Mutations in a minibinder against an actinomycete tail terminator

Target, a tail terminator from Actinomycetes (possibly a single domain): MAAHGLQERRNTLAKLKTINGGRAWQGSVDDEAIIPRHTEDGSVMAYAVITFGAPVKTKRDRNLTNSELGQPHVLGATIACVAGDPDDAQDLMADVIELLVDWKPSESADAYEAKGGFGSRRPATENVPTRYIEGLYLETTVNQGVDWDHSVQN

Starting minibinder, 67 residues: SEEEEVREHIKNLVWLYDYMGMPSEMLKRQLAQVFLYFPNVDPRETLKEFDVSEKDIEEVIRILEEN

The two are predicted to dock like this:
Amino acid sequence: MAAHGLQERRNTLAKLKTINGGRAWQGSVDDEAIIPRHTEDGSVMAYAVITFGAPVKTKRDRNLTNSELGQPHVLGATIACVAGDPDDAQDLMADVIELLVDWKPSESADAYEAKGGFGSRRPATENVPTRYIEGLYLETTVNQGVDWDHSVQN
Amino acid sequence: SEEEEVREHIKNLVWLYDYMGMPSEMLKRQLAQVFLYFPNVDPRETLKEFDVSEKDIEEVIRILEEN
Repeated sequence: MAAHGLQERRNTLAKLKTINGGRAWQGSVDDEAIIPRHTEDGSVMAYAVITFGAPVKTKRDRNLTNSELGQPHVLGATIACVAGDPDDAQDLMADVIELLVDWKPSESADAYEAKGGFGSRRPATENVPTRYIEGLYLETTVNQGVDWDHSVQN
Repeated sequence: SEEEEVREHIKNLVWLYDYMGMPSEMLKRQLAQVFLYFPNVDPRETLKEFDVSEKDIEEVIRILEEN
């Protein structure tokens, strides 16, 4: 298992599970039988799905060498905030923003920055009512071995 | 294996695109991130397995070449 970003991914999912009744998963939740639903009317309960990108090395001044300690990596996270009502999806997204934006997923990582988002609607199927989705894209930089002063020292 | 890890990342990203409505610009950027981290895995062959269009594959490769 690659070491870059693993702790940050684990910490982020654990943090996300602290809100909304813990209804957060990493990866796809496409088995319609396990989508959380309100018992009173069967509508979709708000839930979050988080997907992490592989860490990507940041670009540095090409005059710097690889002899320095490890380069920083950007870790991206996409959170789909899903609910059976558009206001509930927006409310969950607002809660996720309050929870994760400006929060550091580790001592060696920057605080997450919001870098984009999207809204969508998934039409009802035979077994699942319409779902509304508010997507949020966050990035952090994992700064292990990064010396920001490399550019100044050159 | 690296190929197995890459396929898992791509499966999740394509799922976000197909089912959650992730915009194609975000998809292509994040697909490129996977192949930057796993440079020994062929992006054309792998992305074709997930029915990514030739146009989008070329854009992912363009993003890869800019890094």

The site lay across the target's strands, including V49, T51, T78, A80, F118, R122 and I133, and extended to its loops around S28 and A54. The binder met this surface with its first two helices and the loop between them. All structures and effects on binding were computed, and none was measured. Each variant was built from and compared with the incumbent, the best design up to that point. Residues belong to the binder unless assigned to the target.

The first variant combined L16F and G21W. L16, on helix 1, rested against target T51 and T78, while G21, in the following loop, grazed target F118 and S120. The variant ranked lower than the starting design. It could not be placed reliably on the target, so its contacts were unknown. Either aromatic ring may have crowded the interface, and replacing glycine may also have strained the loop.

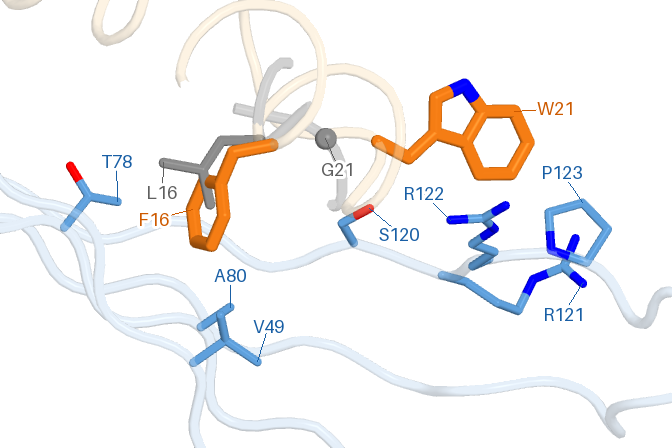
L16F and G21W near target T78, A80, S120 and R122, with old side chains in gray, new ones in orange and target residues in blue. These views use one predicted model apiece and draw its polar contacts as dashes; the text goes by what most predictions agree on, which may be fewer bonds.

L16N put an amide in place of the leucine over target T51 and T78, and L36I altered a helix 2 residue at the edge of target V56. Predicted affinity was lower, with no dependable binding geometry. Burying asparagine without a hydrogen-bond partner is costly and could account for this, although L36I may have contributed.

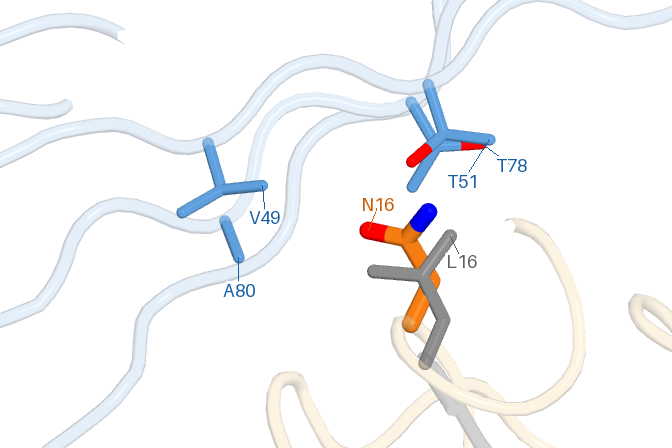
L16N with target V49, T51, T78 and A80.

H9F and Q30Y replaced two hydrogen-bonding residues. H9, on helix 1, bonded to the backbone of target F52, whereas Q30, on helix 2, bonded to target T78 and leaned on target Y137. The modelled interface deteriorated, leaving the binder's position uncertain. Phenylalanine has no polar side-chain group, and tyrosine may have been too bulky beside target T78, but the two effects could not be separated.

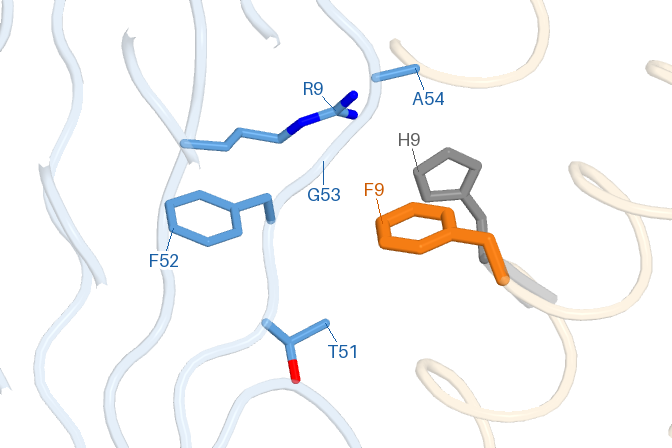
H9F with target R9, T51, F52, G53 and A54.

N67T changed the C-terminal residue, which only brushed target K59. The ranking was essentially unchanged, and the mutation was not kept. Threonine made the same marginal contact, as might be expected at a loose chain end. Elsewhere, Y37 gained a contact with target M1 to no evident benefit.

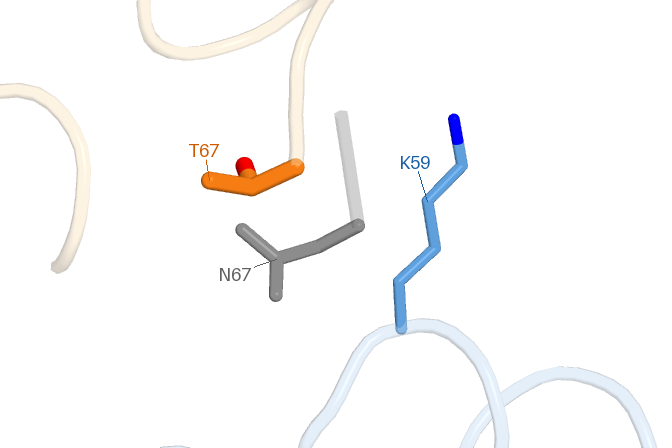
N67T beside target K59.

G21E and P23Q both altered the loop after helix 1, where G21 skimmed target F118 and S120 and P23 lay against target F118. Together they were predicted to destabilize the complex. No clear bound arrangement emerged. Glycine permits unusual backbone angles and proline restricts them, so either replacement may have disturbed the turn that faced the target's aromatic ring.

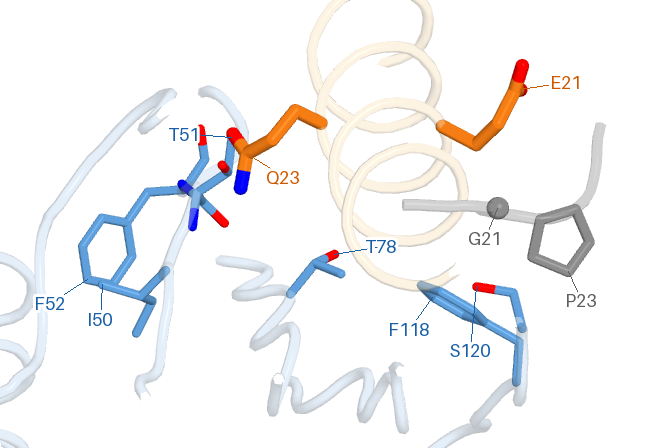
G21E and P23Q with target T51, T78, F118 and S120.

L16S shortened the side chain covering target T51 and T78, and E66Y changed a helix 4 residue in slight contact with target K59. This variant ranked lower and lacked a reliable placement. Larger and more polar replacements had now both accompanied losses at position 16, suggesting that leucine's size and nonpolar surface suited the threonine methyl groups, though a second mutation was always present.

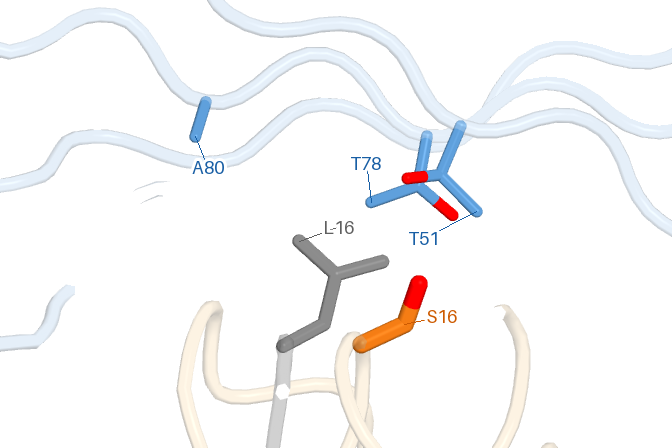
L16S with target T51, T78 and A80.

W15Q, made alone, replaced the helix 1 tryptophan that lay across target S28, V29 and V49. Predicted affinity fell, and the model gave no trustworthy complex. Glutamine probably could not cover the target's valines as the broad indole ring had.

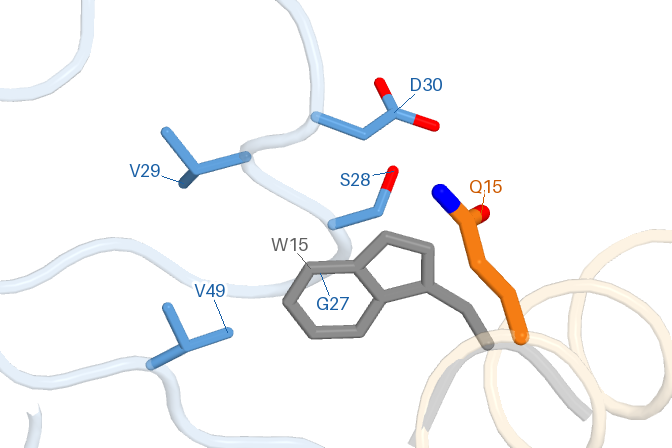
W15Q with target G27, S28, V29, D30 and V49.

Q30N removed one methylene from the side chain that bonded to target T78 and touched target Y137. The variant ranked about level with the incumbent and was not retained. N30 made no persistent contact, presumably for lack of reach. The H9 bond to target F52 and the M26 contact with target Y137 also disappeared, so these interactions seemed to contribute little.

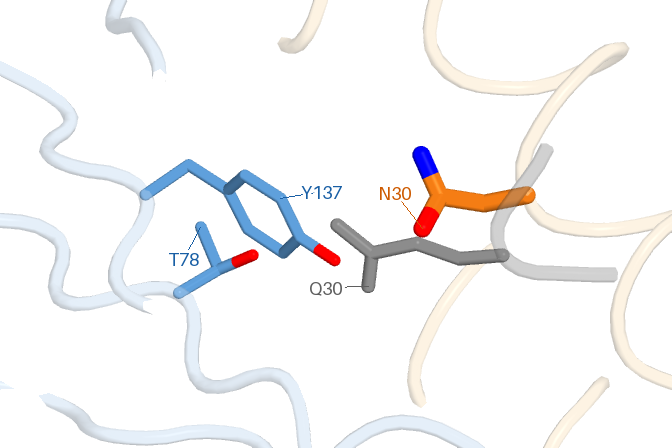
Q30N with target T78 and Y137.

Y19F removed the hydroxyl from a helix 1 tyrosine resting on target R122, while V34I enlarged a helix 2 residue that just reached target A54. The pair was predicted to destabilize the complex, and the new contacts could not be assigned. Keeping the ring without its polar tip may have been unfavorable, or isoleucine may have crowded the target loop.

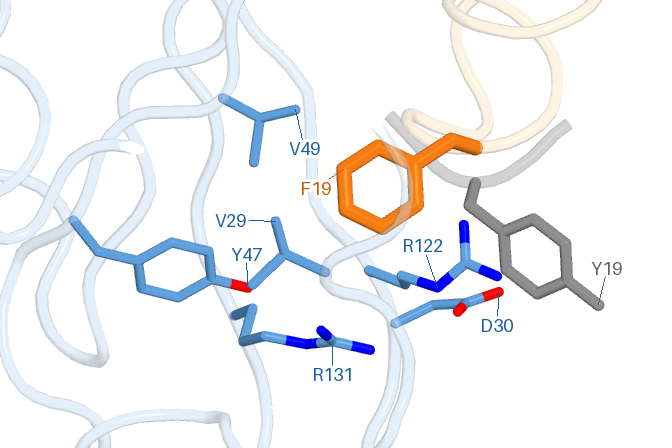
Y19F with target V29, D30, Y47, R122 and R131.

Y19I exchanged the same tyrosine at target R122 for a smaller, branched aliphatic residue. Predicted affinity was much higher, and this variant became the incumbent. The backbone of I19 formed a hydrogen bond to target R122, while M26 lost its contact with target Y137. Removing the ring, which phenylalanine had retained, may have let the arginine approach the main chain near the end of helix 1.

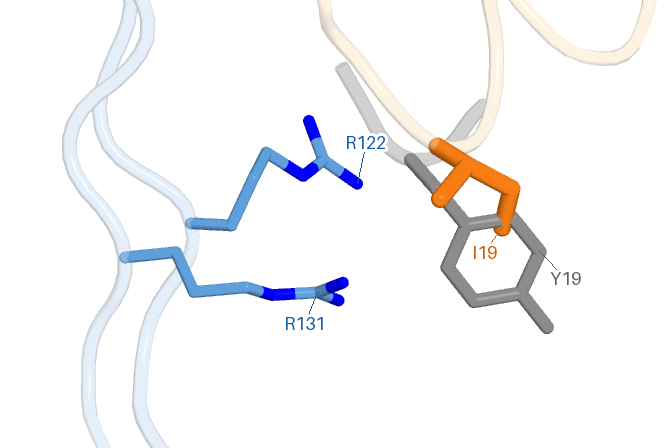
Y19I with target R122 and R131.

With I19 carried forward, W15S replaced the tryptophan, which now contacted target S28 and V49. The modelled interface deteriorated sharply, and no well-defined placement remained. As with glutamine, the likely cause was the loss of a large nonpolar surface. Both mutations were made singly, which tied the losses directly to position 15.

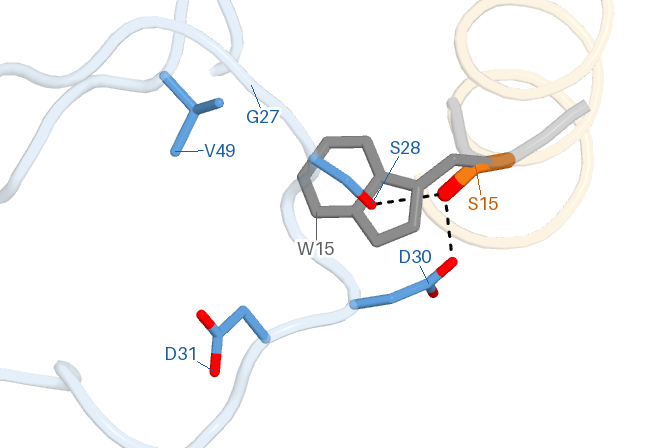
W15S with target G27, S28, D30, D31 and V49.

H9Y and Q33A were introduced together. In the incumbent, H9 lay against target M1, G53 and A54, and Q33, on helix 2, against target V56. The variant ranked far higher and became the incumbent, adding both mutations to Y19I. Y9 covered target G53 and A54, while A33 only grazed target A54 and V56. On helix 1, N12 left target T51 to touch target G27 and bond to the backbone of target S28. I19 traded its hydrogen bond for packing against target R122, and Q30 lost contact with target Y137. A flat ring suits the exposed backbone of a glycine-alanine segment, and a smaller residue at position 33 may have let the helices settle, but neither mutation could be credited alone. The earlier loss with H9F might therefore have reflected Q30Y or the missing hydroxyl.

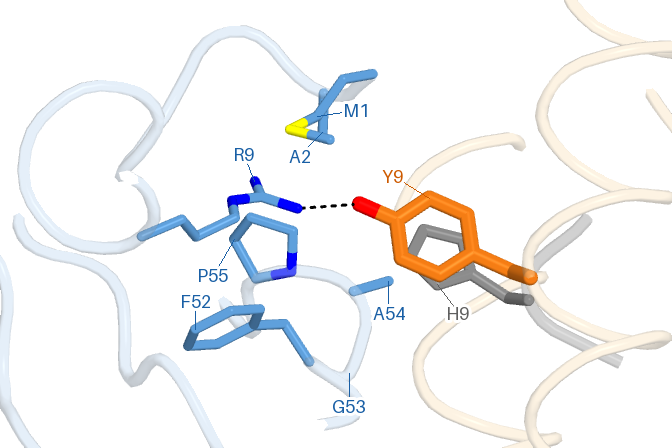
H9Y with target M1, F52, G53, A54 and P55.

L47I changed a helix 3 residue that had no lasting contact with the target. Predicted affinity dropped steeply, and the bound orientation became uncertain. Interface contacts did not explain this. Branching closer to the backbone may have disrupted the binder's own helix packing.

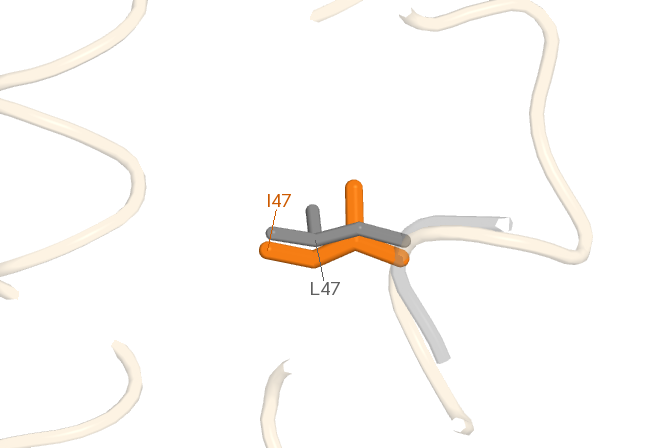
L47I, with no target residue near enough to be shown.

M20I replaced the helix 1 methionine that reached target A80 and I133 and bonded through its backbone to target S120. It was predicted to destabilize the complex severely. No credible interface was obtained. Although also hydrophobic, isoleucine is shorter and stiffer, and probably could not reach the same patch with the backbone held in place.

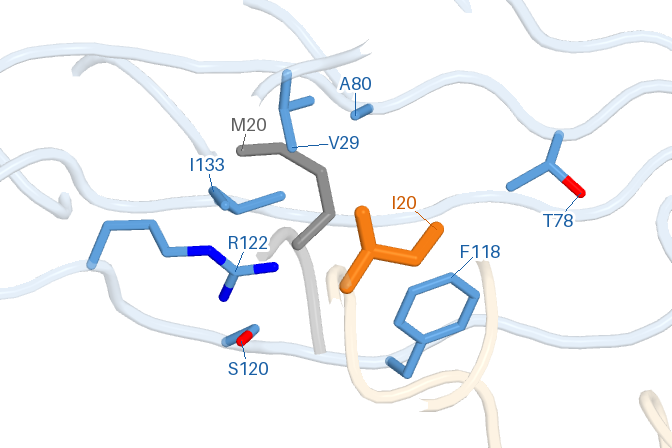
M20I with target A80, F118, S120 and I133.

L27F, on helix 2, was paired with E66A, on helix 4. Neither original residue touched the target consistently in the incumbent. The variant ranked far lower. The new residues made no steady contact either, but the binder shifted: N12 lost its interactions with target G27 and the S28 backbone, and Y37 lost a hydrogen bond to the backbone of target H4. The larger phenylalanine may have repacked the helices, although an effect of E66A could not be excluded.

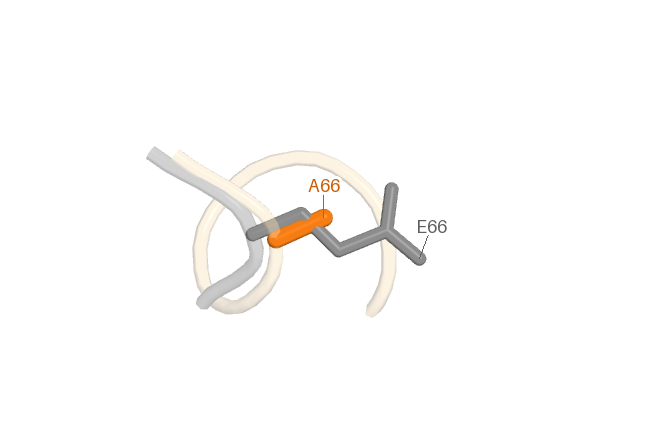
E66A, with no target residue within drawing distance.

E49D shortened an acidic helix 3 side chain that lacked any stable target contact. Predicted affinity was much lower, and the complex could not be modelled with confidence. The contacts offered no explanation. Aspartate preserves the charge but favors helices less than glutamate does, so the fold may have been weakened.

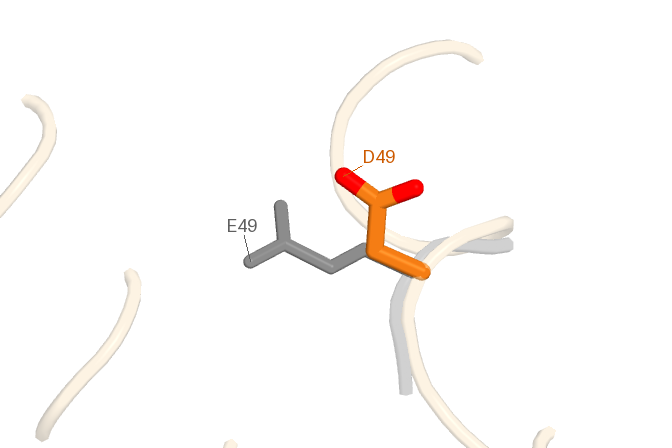
E49D, with no target residue close enough to appear.

The best design overall carried H9Y, Y19I and Q33A, ranked far higher than the start and had a confidently predicted interface.

Its sequence was: SEEEEVREYIKNLVWLYDIMGMPSEMLKRQLAAVFLYFPNVDPRETLKEFDVSEKDIEEVIRILEEN

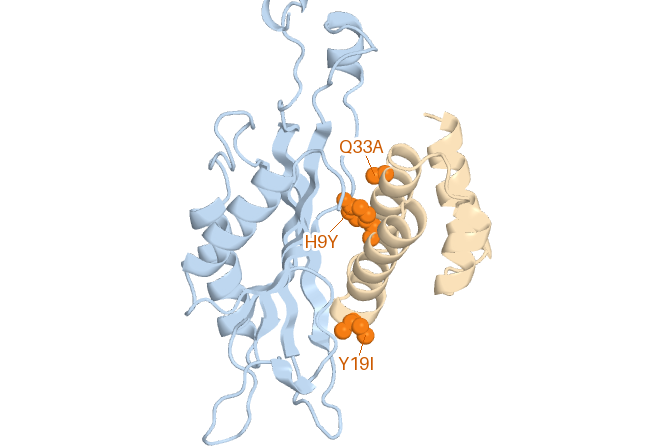
The final complex, with the target in pale blue, the binder in pale orange and the side chains introduced by H9Y, Y19I and Q33A as orange spheres.

The predictions favored a nonpolar center on helix 1: a broad tryptophan at position 15 over target V29 and V49, probably leucine at 16 on target T51 and T78, isoleucine in preference to an aromatic ring at 19 beside target R122, and flexible methionine at 20 reaching target A80 and I133. In the final model, M22, P23 and M26 extended this surface over target F118. Tyrosine at 9, over target G53 and A54, and a small alanine at 33 were favored as a pair.

Modelled hydrogen bonds surrounded this center, linking E5 to target M1, N12 to target S28, W15 to target D30 and Y37 to target H4. Their individual value was not tested, while the Q30 bond to target T78 appeared dispensable in the starting design. The predictions disfavored smaller polar residues at 15 and isoleucine at 20 and, less certainly because the mutations were paired, changes to L16, G21, P23 or L27. They also favored leaving L47 and E49 alone, since even conservative substitutions at these positions outside the interface carried large predicted costs.